Designing a minibinder against a YdhG-like protein

A lone tryptophan, set on a strand beside a helix rich in charged side chains, marks the binding site on this YdhG-like domain-containing protein from Actinomycetota. The binder has 91 residues and meets the site mainly through its first two helices. All structures and binding effects described here are computed, and none is measured.

Target: MAEKTAGLSNDEREAVKQRAAELRAQEKAGKSRAAGEKAVREAIAAMPDDDRVLAEGIDRIVSDVAPHLMPKTWYGFPAYADDAGKIVVFFKAASKFTTRYATLGFEEAAQLDDGDLWVTSFAIISLTPETERTIAQHIRKAAGRE

Starting binder: SEEDDRLLRELLEILARFVDRADPNDRQAISALYDAALFLDRLAQSGASEAIRRAARRLGEIARRLRDDPAGFLREAREIFREERERRRRQ

Predicted complex (target, then binder):
Amino acid sequence: MAEKTAGLSNDEREAVKQRAAELRAQEKAGKSRAAGEKAVREAIAAMPDDDRVLAEGIDRIVSDVAPHLMPKTWYGFPAYADDAGKIVVFFKAASKFTTRYATLGFEEAAQLDDGDLWVTSFAIISLTPETERTIAQHIRKAAGRE
Amino acid sequence: SEEDDRLLRELLEILARFVDRADPNDRQAISALYDAALFLDRLAQSGASEAIRRAARRLGEIARRLRDDPAGFLREAREIFREERERRRRQ
Repeated sequence: MAEKTAGLSNDEREAVKQRAAELRAQEKAGKSRAAGEKAVREAIAAMPDDDRVLAEGIDRIVSDVAPHLMPKTWYGFPAYADDAGKIVVFFKAASKFTTRYATLGFEEAAQLDDGDLWVTSFAIISLTPETERTIAQHIRKAAGRE
Repeated sequence: SEEDDRLLRELLEILARFVDRADPNDRQAISALYDAALFLDRLAQSGASEAIRRAARRLGEIARRLRDDPAGFLREAREIFREERERRRRQ
């Protein structure tokens, strides 16, 4: 019996499809930095121009300040994982969820703990020298490379 | 909906196959399996059929409980999928 009280949203259905594809790829490829880099590159290339510019900037910053993080897609998002495969930081394009800003998010593996309260995400409108510096500082800390 | 159940069941079936063949020492594969189990648990509770909710809830529970025991997680996950296949056969 299927209960139809809430159902999956279009975004949730897409996330399920993306996760299935990602697991199939990982089952066949195993550990492959090159495969993860390719997946991220393709996900970024598929974004509208405004989102793509932001995603490219984040990808550059991660490569610069946290090169040990492994690129991969995570529910279709560009993401960067630690050596245990846990997502540390990810980028959600504004267009993906029809929001007015993109999101730079940090997962549980991010080493951002600071007492009883700490950042788990940023809204991004644009990349300026100041915002890039702030983002780089947080990514470096999240990745354990202060 | 029926389409939602089909999508979630497809993901469950991929997970079952992956669990069946996974090496507990493959940290990337294990992390992906834990993440998928927790994802399924979250999504299925909001709108999936009882059978999918039951399977997803059980997988999420062991992903949390056996977080530091990949071999144990794989062992219990295989049992969950075996029991769910048996339950379907009897219907």

Substituted residues always belong to the binder, and the partners they contact belong to the target. Each round is compared with the best design so far, initially the starting binder.

Round 1. Arg17 to Asp reverses a charge on the first helix that forms a salt bridge with target Glu27. Predicted affinity is essentially unchanged, and Arg17 stays. The aspartate places like charges close together, so the lack of a penalty suggests that this bridge contributes little here.

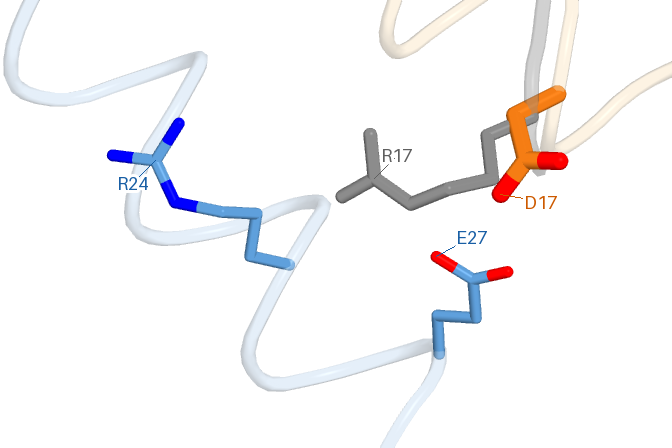
Arg17 to Asp near target Arg24 and Glu27, with the old side chain gray, the new one orange and target residues blue. Each close-up shows one of several predicted models, with close polar atoms joined by dashes; only those that persist from model to model count as bonds in the text.

Round 2. Asp4 to Tyr is paired with Phe18 to Lys. Asp4 lies against target Leu8, hydrogen-bonds to its backbone and forms a salt bridge with Arg13, while Phe18 rests on Leu23, Gln26 and Glu27. The pair is far inferior by the score and is discarded. No reliable binding mode emerges, perhaps because both ends of the helix lose their hold.

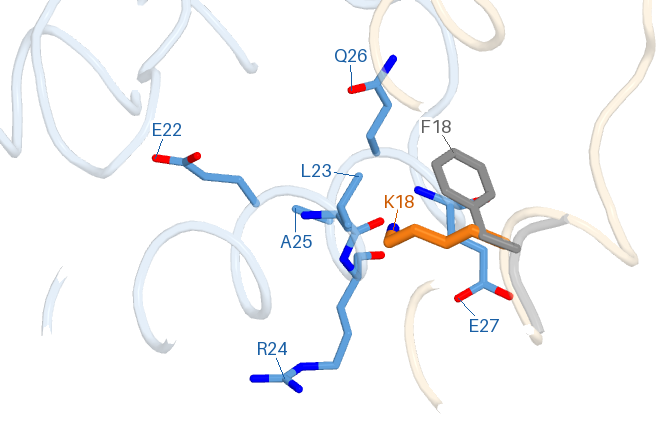
Phe18 to Lys, superimposed on the earlier pose, near target Leu23, Gln26 and Glu27.

Round 3. Leu15 to Ile and Asp26 to Pro alter residues that only graze target Leu23 and Lys31, respectively. Predicted affinity is much lower, and neither is kept. The variant has no dependable placement, which such marginal contacts do not explain.

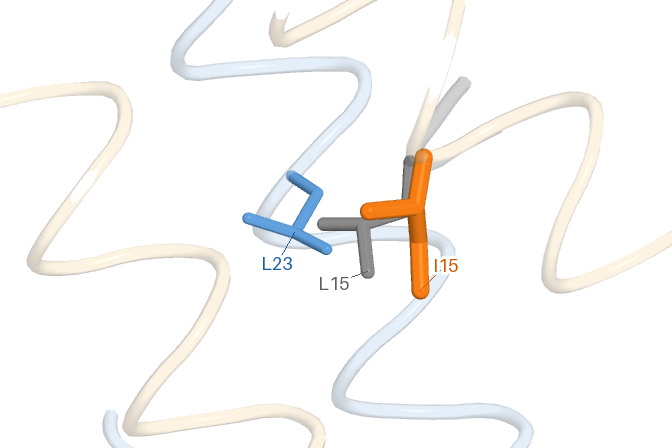
Leu15 to Ile, overlaid on the earlier pose, beside target Leu23.

Round 4. Leu11 to Ile changes the residue covering target Val16 and Ala20, and Phe18 to Tyr adds a hydroxyl to the ring on Leu23, Gln26 and Glu27. Together they are predicted to weaken binding and are dropped. Ile11 keeps both partners, whereas Tyr18 hydrogen-bonds to Gln26 but leaves Leu23. That exchange may be unfavorable, although the isoleucine could also be responsible.

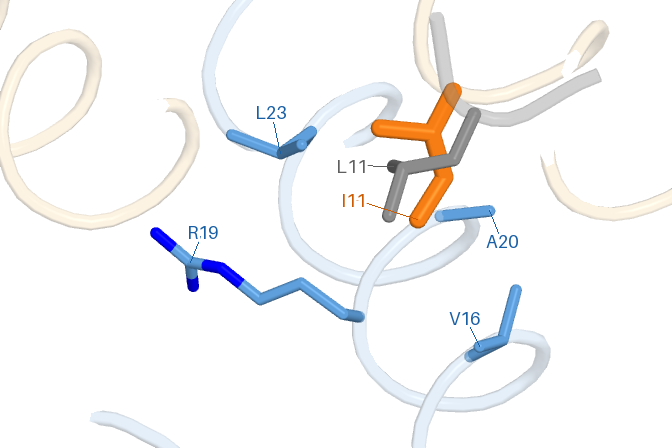
Leu11 to Ile among target Val16, Arg19, Ala20 and Leu23.

Round 5. Ala32 to Asp and Leu43 to Val both fall on the second helix, where the backbone of Ala32 hydrogen-bonds to target Arg19 and Leu43 contacts Leu8 and Glu12. The pair is predicted to boost binding greatly, giving a new best design so far. Asp32 forms salt bridges with Arg19, Lys31 and Lys72, while binder Asp35 loses its bridge to Arg19. Val43 retains only Glu12, which gains a hydrogen bond from binder Ser46. An acid amid three basic residues is a plausible cause, but neither substitution is tested alone.

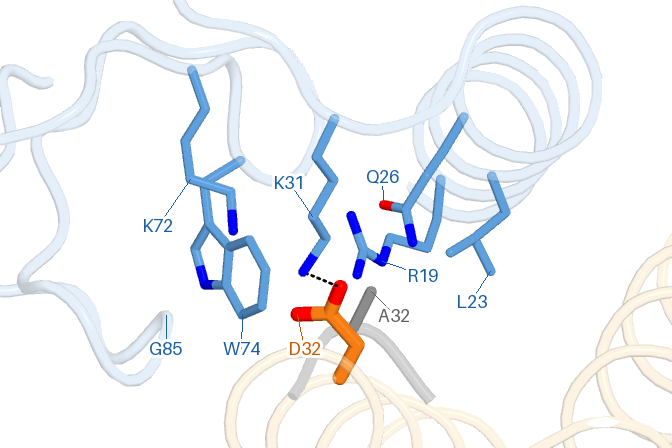
Ala32 to Asp among target Arg19, Lys31, Lys72 and Trp74.

Round 6. Asp4 to Leu removes the carboxylate engaging target Leu8 and Arg13, and Ile14 to Val shortens a side chain lying on Ala20, Leu23 and Arg24. The variant is predicted to impair binding severely and is set aside. Its orientation is unresolved; lost polar bonds, looser packing or both may be responsible.

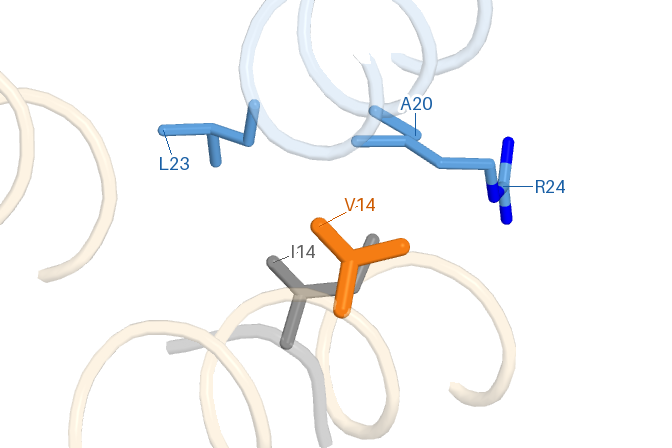
Ile14 to Val near target Ala20, Leu23 and Arg24.

Round 7. Asp4 to His again changes the partner of target Leu8 and Arg13, while Phe39 to Tyr modifies the ring on Ala15, Val16 and Tyr75. Predicted affinity is far lower, so both are abandoned. Once more no credible complex forms. Every replacement of Asp4 shares this result, which suggests that it anchors the helix, although each comes with a second substitution.

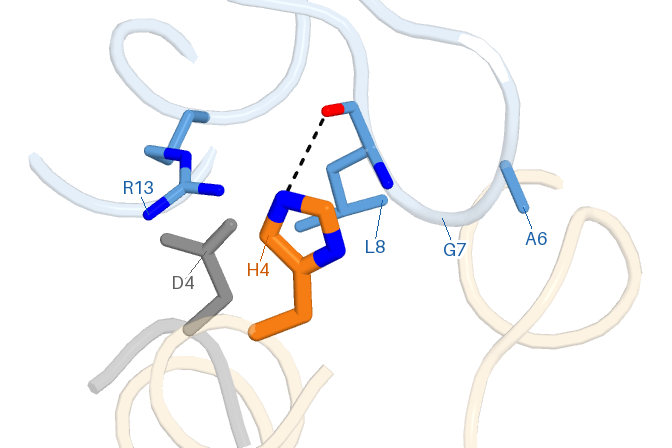
Asp4 to His beside target Ala6, Gly7, Leu8 and Arg13.

Round 8. Arg17 to His replaces the salt-bridge partner of target Glu27, and Phe39 to Leu removes the ring from Ala15, Val16 and Tyr75. The combination is predicted to diminish binding sharply and is not retained. His17 hydrogen-bonds to Glu27, and Leu39 keeps all three partners and adds Arg19, but binder Asp35 loses contact with Trp74. Leucine may fill this hydrophobic patch less well, though the histidine cannot be excluded.

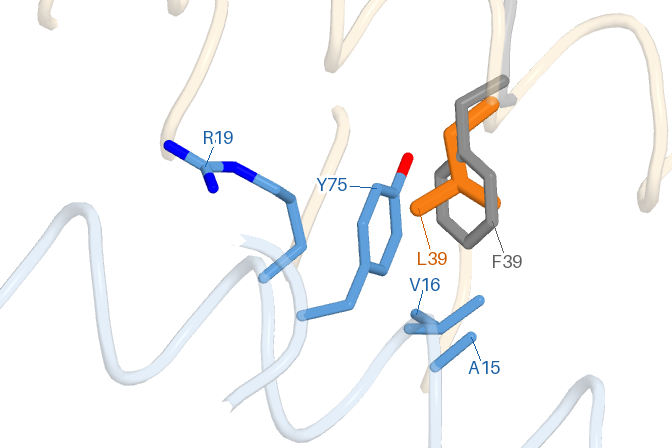
Phe39 to Leu among target Ala15, Val16, Arg19 and Tyr75.

Round 9. Ser31 to Ala affects a residue brushing the target loop from Ala84 to Lys86, and Val43 to Glu affects one resting on Glu12. The result is much inferior by the score, and both are rejected. Ala31 settles on Gly85, while Glu43 brings its charge close to Glu12, which loses its hydrogen bond from binder Ser46. Repulsion between the two acids is a likely contributor.

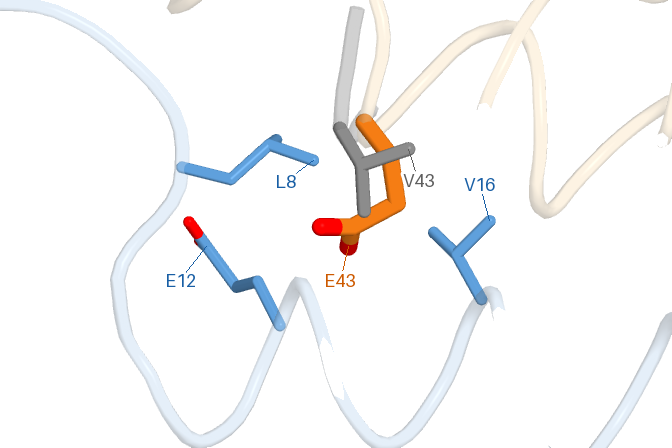
Val43 to Glu near target Leu8, Glu12 and Val16.

Round 10. Asp35 to Asn neutralizes a residue that lies against target Trp74 and Tyr75 and hydrogen-bonds to the latter. Predicted affinity is lower, so Asp35 remains. Asparagine preserves the hydrogen bond and the Trp74 contact but packs less against Tyr75. The negative charge may also matter, since basic Arg19 is nearby.

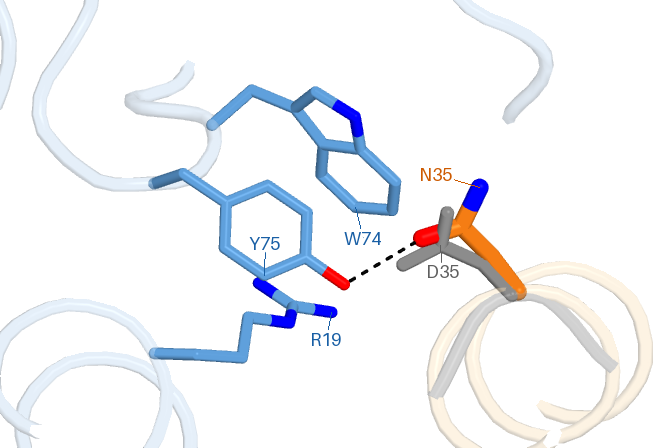
Asp35 to Asn beside target Arg19, Trp74 and Tyr75.

Round 11. Gln28 to Glu charges a residue that hydrogen-bonds to the backbone of target Asp83 and touches Ala84 and Gly85. It is predicted to strengthen binding, and the variant becomes the best design so far. Glu28 gives up the hydrogen bond, stays on Ala84 and Gly85, and forms a salt bridge with Lys31. Because the side chain hardly changes in size, the new charge pair probably explains the gain.

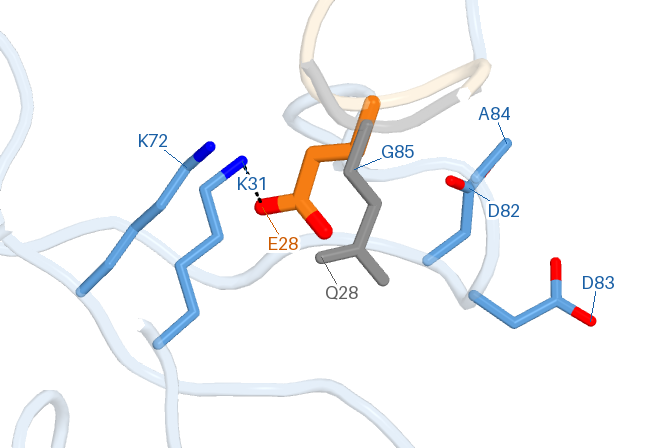
Gln28 to Glu near target Lys31, Asp83, Ala84 and Gly85.

Round 12. Leu11 to Arg and Val43 to Lys put positive charges in place of hydrophobic residues touching target Val16 and Ala20, and Glu12, respectively. They are predicted to weaken binding drastically and are discarded. No convincing arrangement is found. Burying arginine against nonpolar residues is probably costly, although the lysine may contribute.

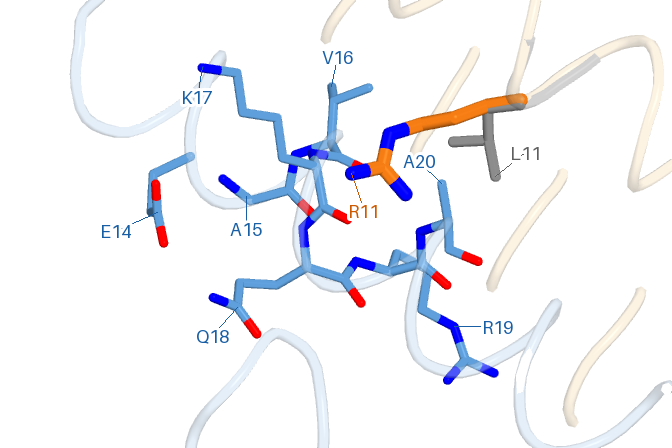
Leu11 to Arg, placed on the earlier pose, near target Val16, Arg19 and Ala20.

Round 13. Arg17 to Asn exchanges the salt-bridge partner of target Glu27 for a short amide. The variant is inferior by the score, and arginine is retained. Asn17 scarcely reaches Glu27, and binder Phe18 loses Gln26. Since aspartate is tolerated here in the starting binder, the missing bridge alone is an insufficient explanation.

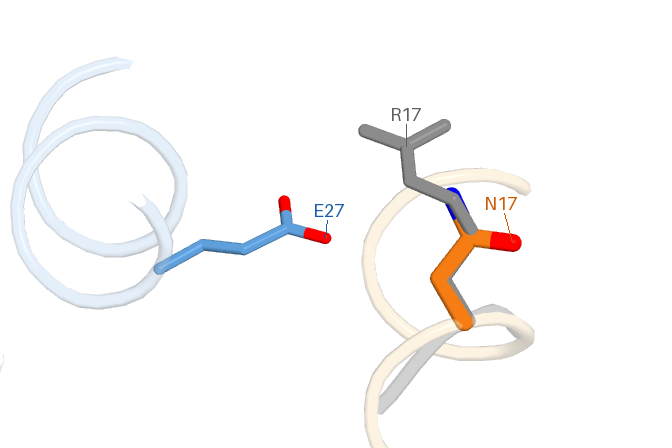
Arg17 to Asn beside target Glu27.

Round 14. Leu7 to Arg changes a residue lying along target Arg13 and Lys17, and Val43 to Ile enlarges the one on Glu12. Predicted affinity is much lower, and neither goes forward. Arg7 sits near the like charge of Arg13, Ile43 shifts to Val16, and binder Leu11 loses Val16. Repulsion, crowding or both could account for the decline.

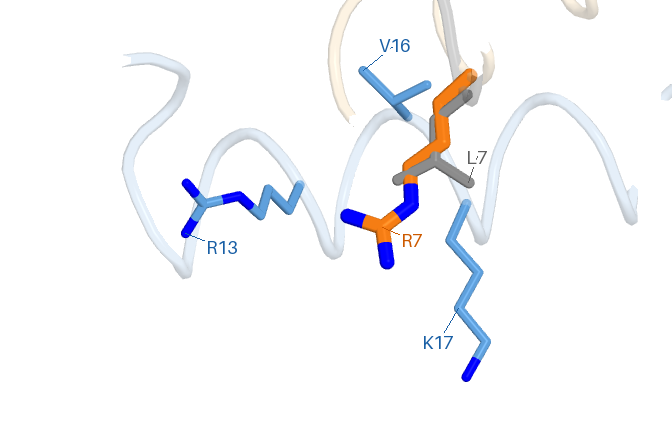
Leu7 to Arg near target Arg13, Val16 and Lys17.

Round 15. Leu7 to Glu offers an acid in place of the leucine on target Arg13 and Lys17. The variant is level by the score, so Leu7 stays. Glu7 touches only Lys17 and forms no salt bridge. Leucine thus appears dispensable, and its removal alone is unlikely to explain the preceding round.

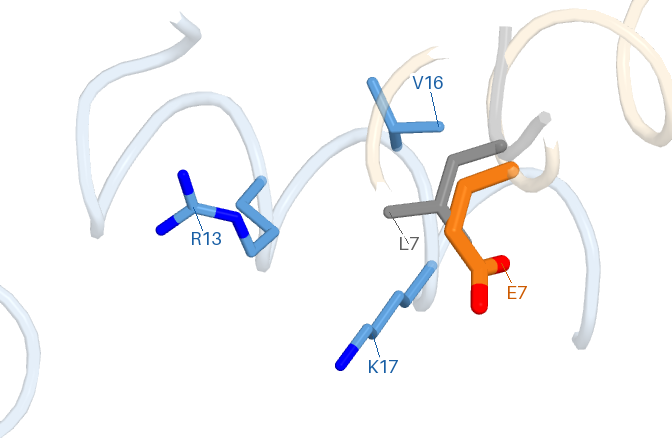
Leu7 to Glu near target Arg13, Val16 and Lys17.

Round 16. Ala29 to Asn and Ser31 to Asn alter one residue with no consistent partner and another that skims target Lys86. Predicted affinity is about the same, and neither is adopted. Asn29 grazes Gln26 and Lys31, while Asn31 lies on Lys86 and hydrogen-bonds to the backbone of Ala84. These contacts may merely offset the cost of displacing water.

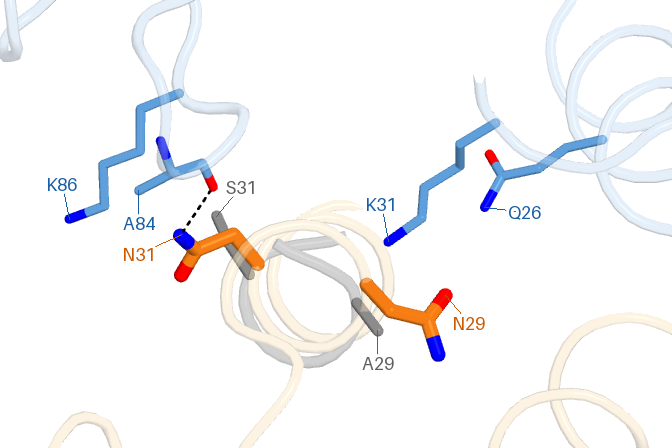
Ser31 to Asn and Ala29 to Asn near target Gln26, Lys31, Ala84 and Lys86.

The best design overall comes from round 11 and carries Gln28 to Glu, Ala32 to Asp and Leu43 to Val. It is far superior to the starting binder by the score, and its interface is predicted with confidence. In this model binder Asp32 bridges to target Lys31 and rests on Trp74, while its bridges to Arg19 and Lys72 vary among related models.

Final binder: SEEDDRLLRELLEILARFVDRADPNDREAISDLYDAALFLDRVAQSGASEAIRRAARRLGEIARRLRDDPAGFLREAREIFREERERRRRQ

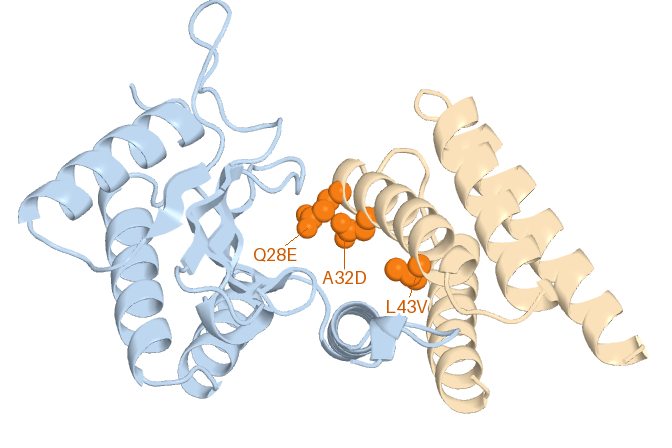
The final complex, with the target pale blue, the binder pale orange and side chains that differ from the start as orange spheres.

The predictions favor acids on the binder's second helix: Glu28 and Asp32 facing target Lys31, and Asp35 against Trp74 and Tyr75. Single substitutions support positions 28 and 35 most directly. They also favor keeping binder Asp4 at target Leu8 and Arg13, hydrophobic Leu11, Ile14 and Phe18 along the target helix from Val16 to Glu27, Phe39 on Ala15, Val16 and Tyr75, and a compact Val43 beside Glu12, although this evidence comes from paired substitutions. Binder positions 7, 29 and 31 tolerate some polar residues, and position 17 gives mixed results. The changes to avoid, by these predictions, are neutralizing Asp35, replacing Asp4, putting charge into the hydrophobic stripe at position 11 or 18, and setting like charges against target Glu12 or Arg13.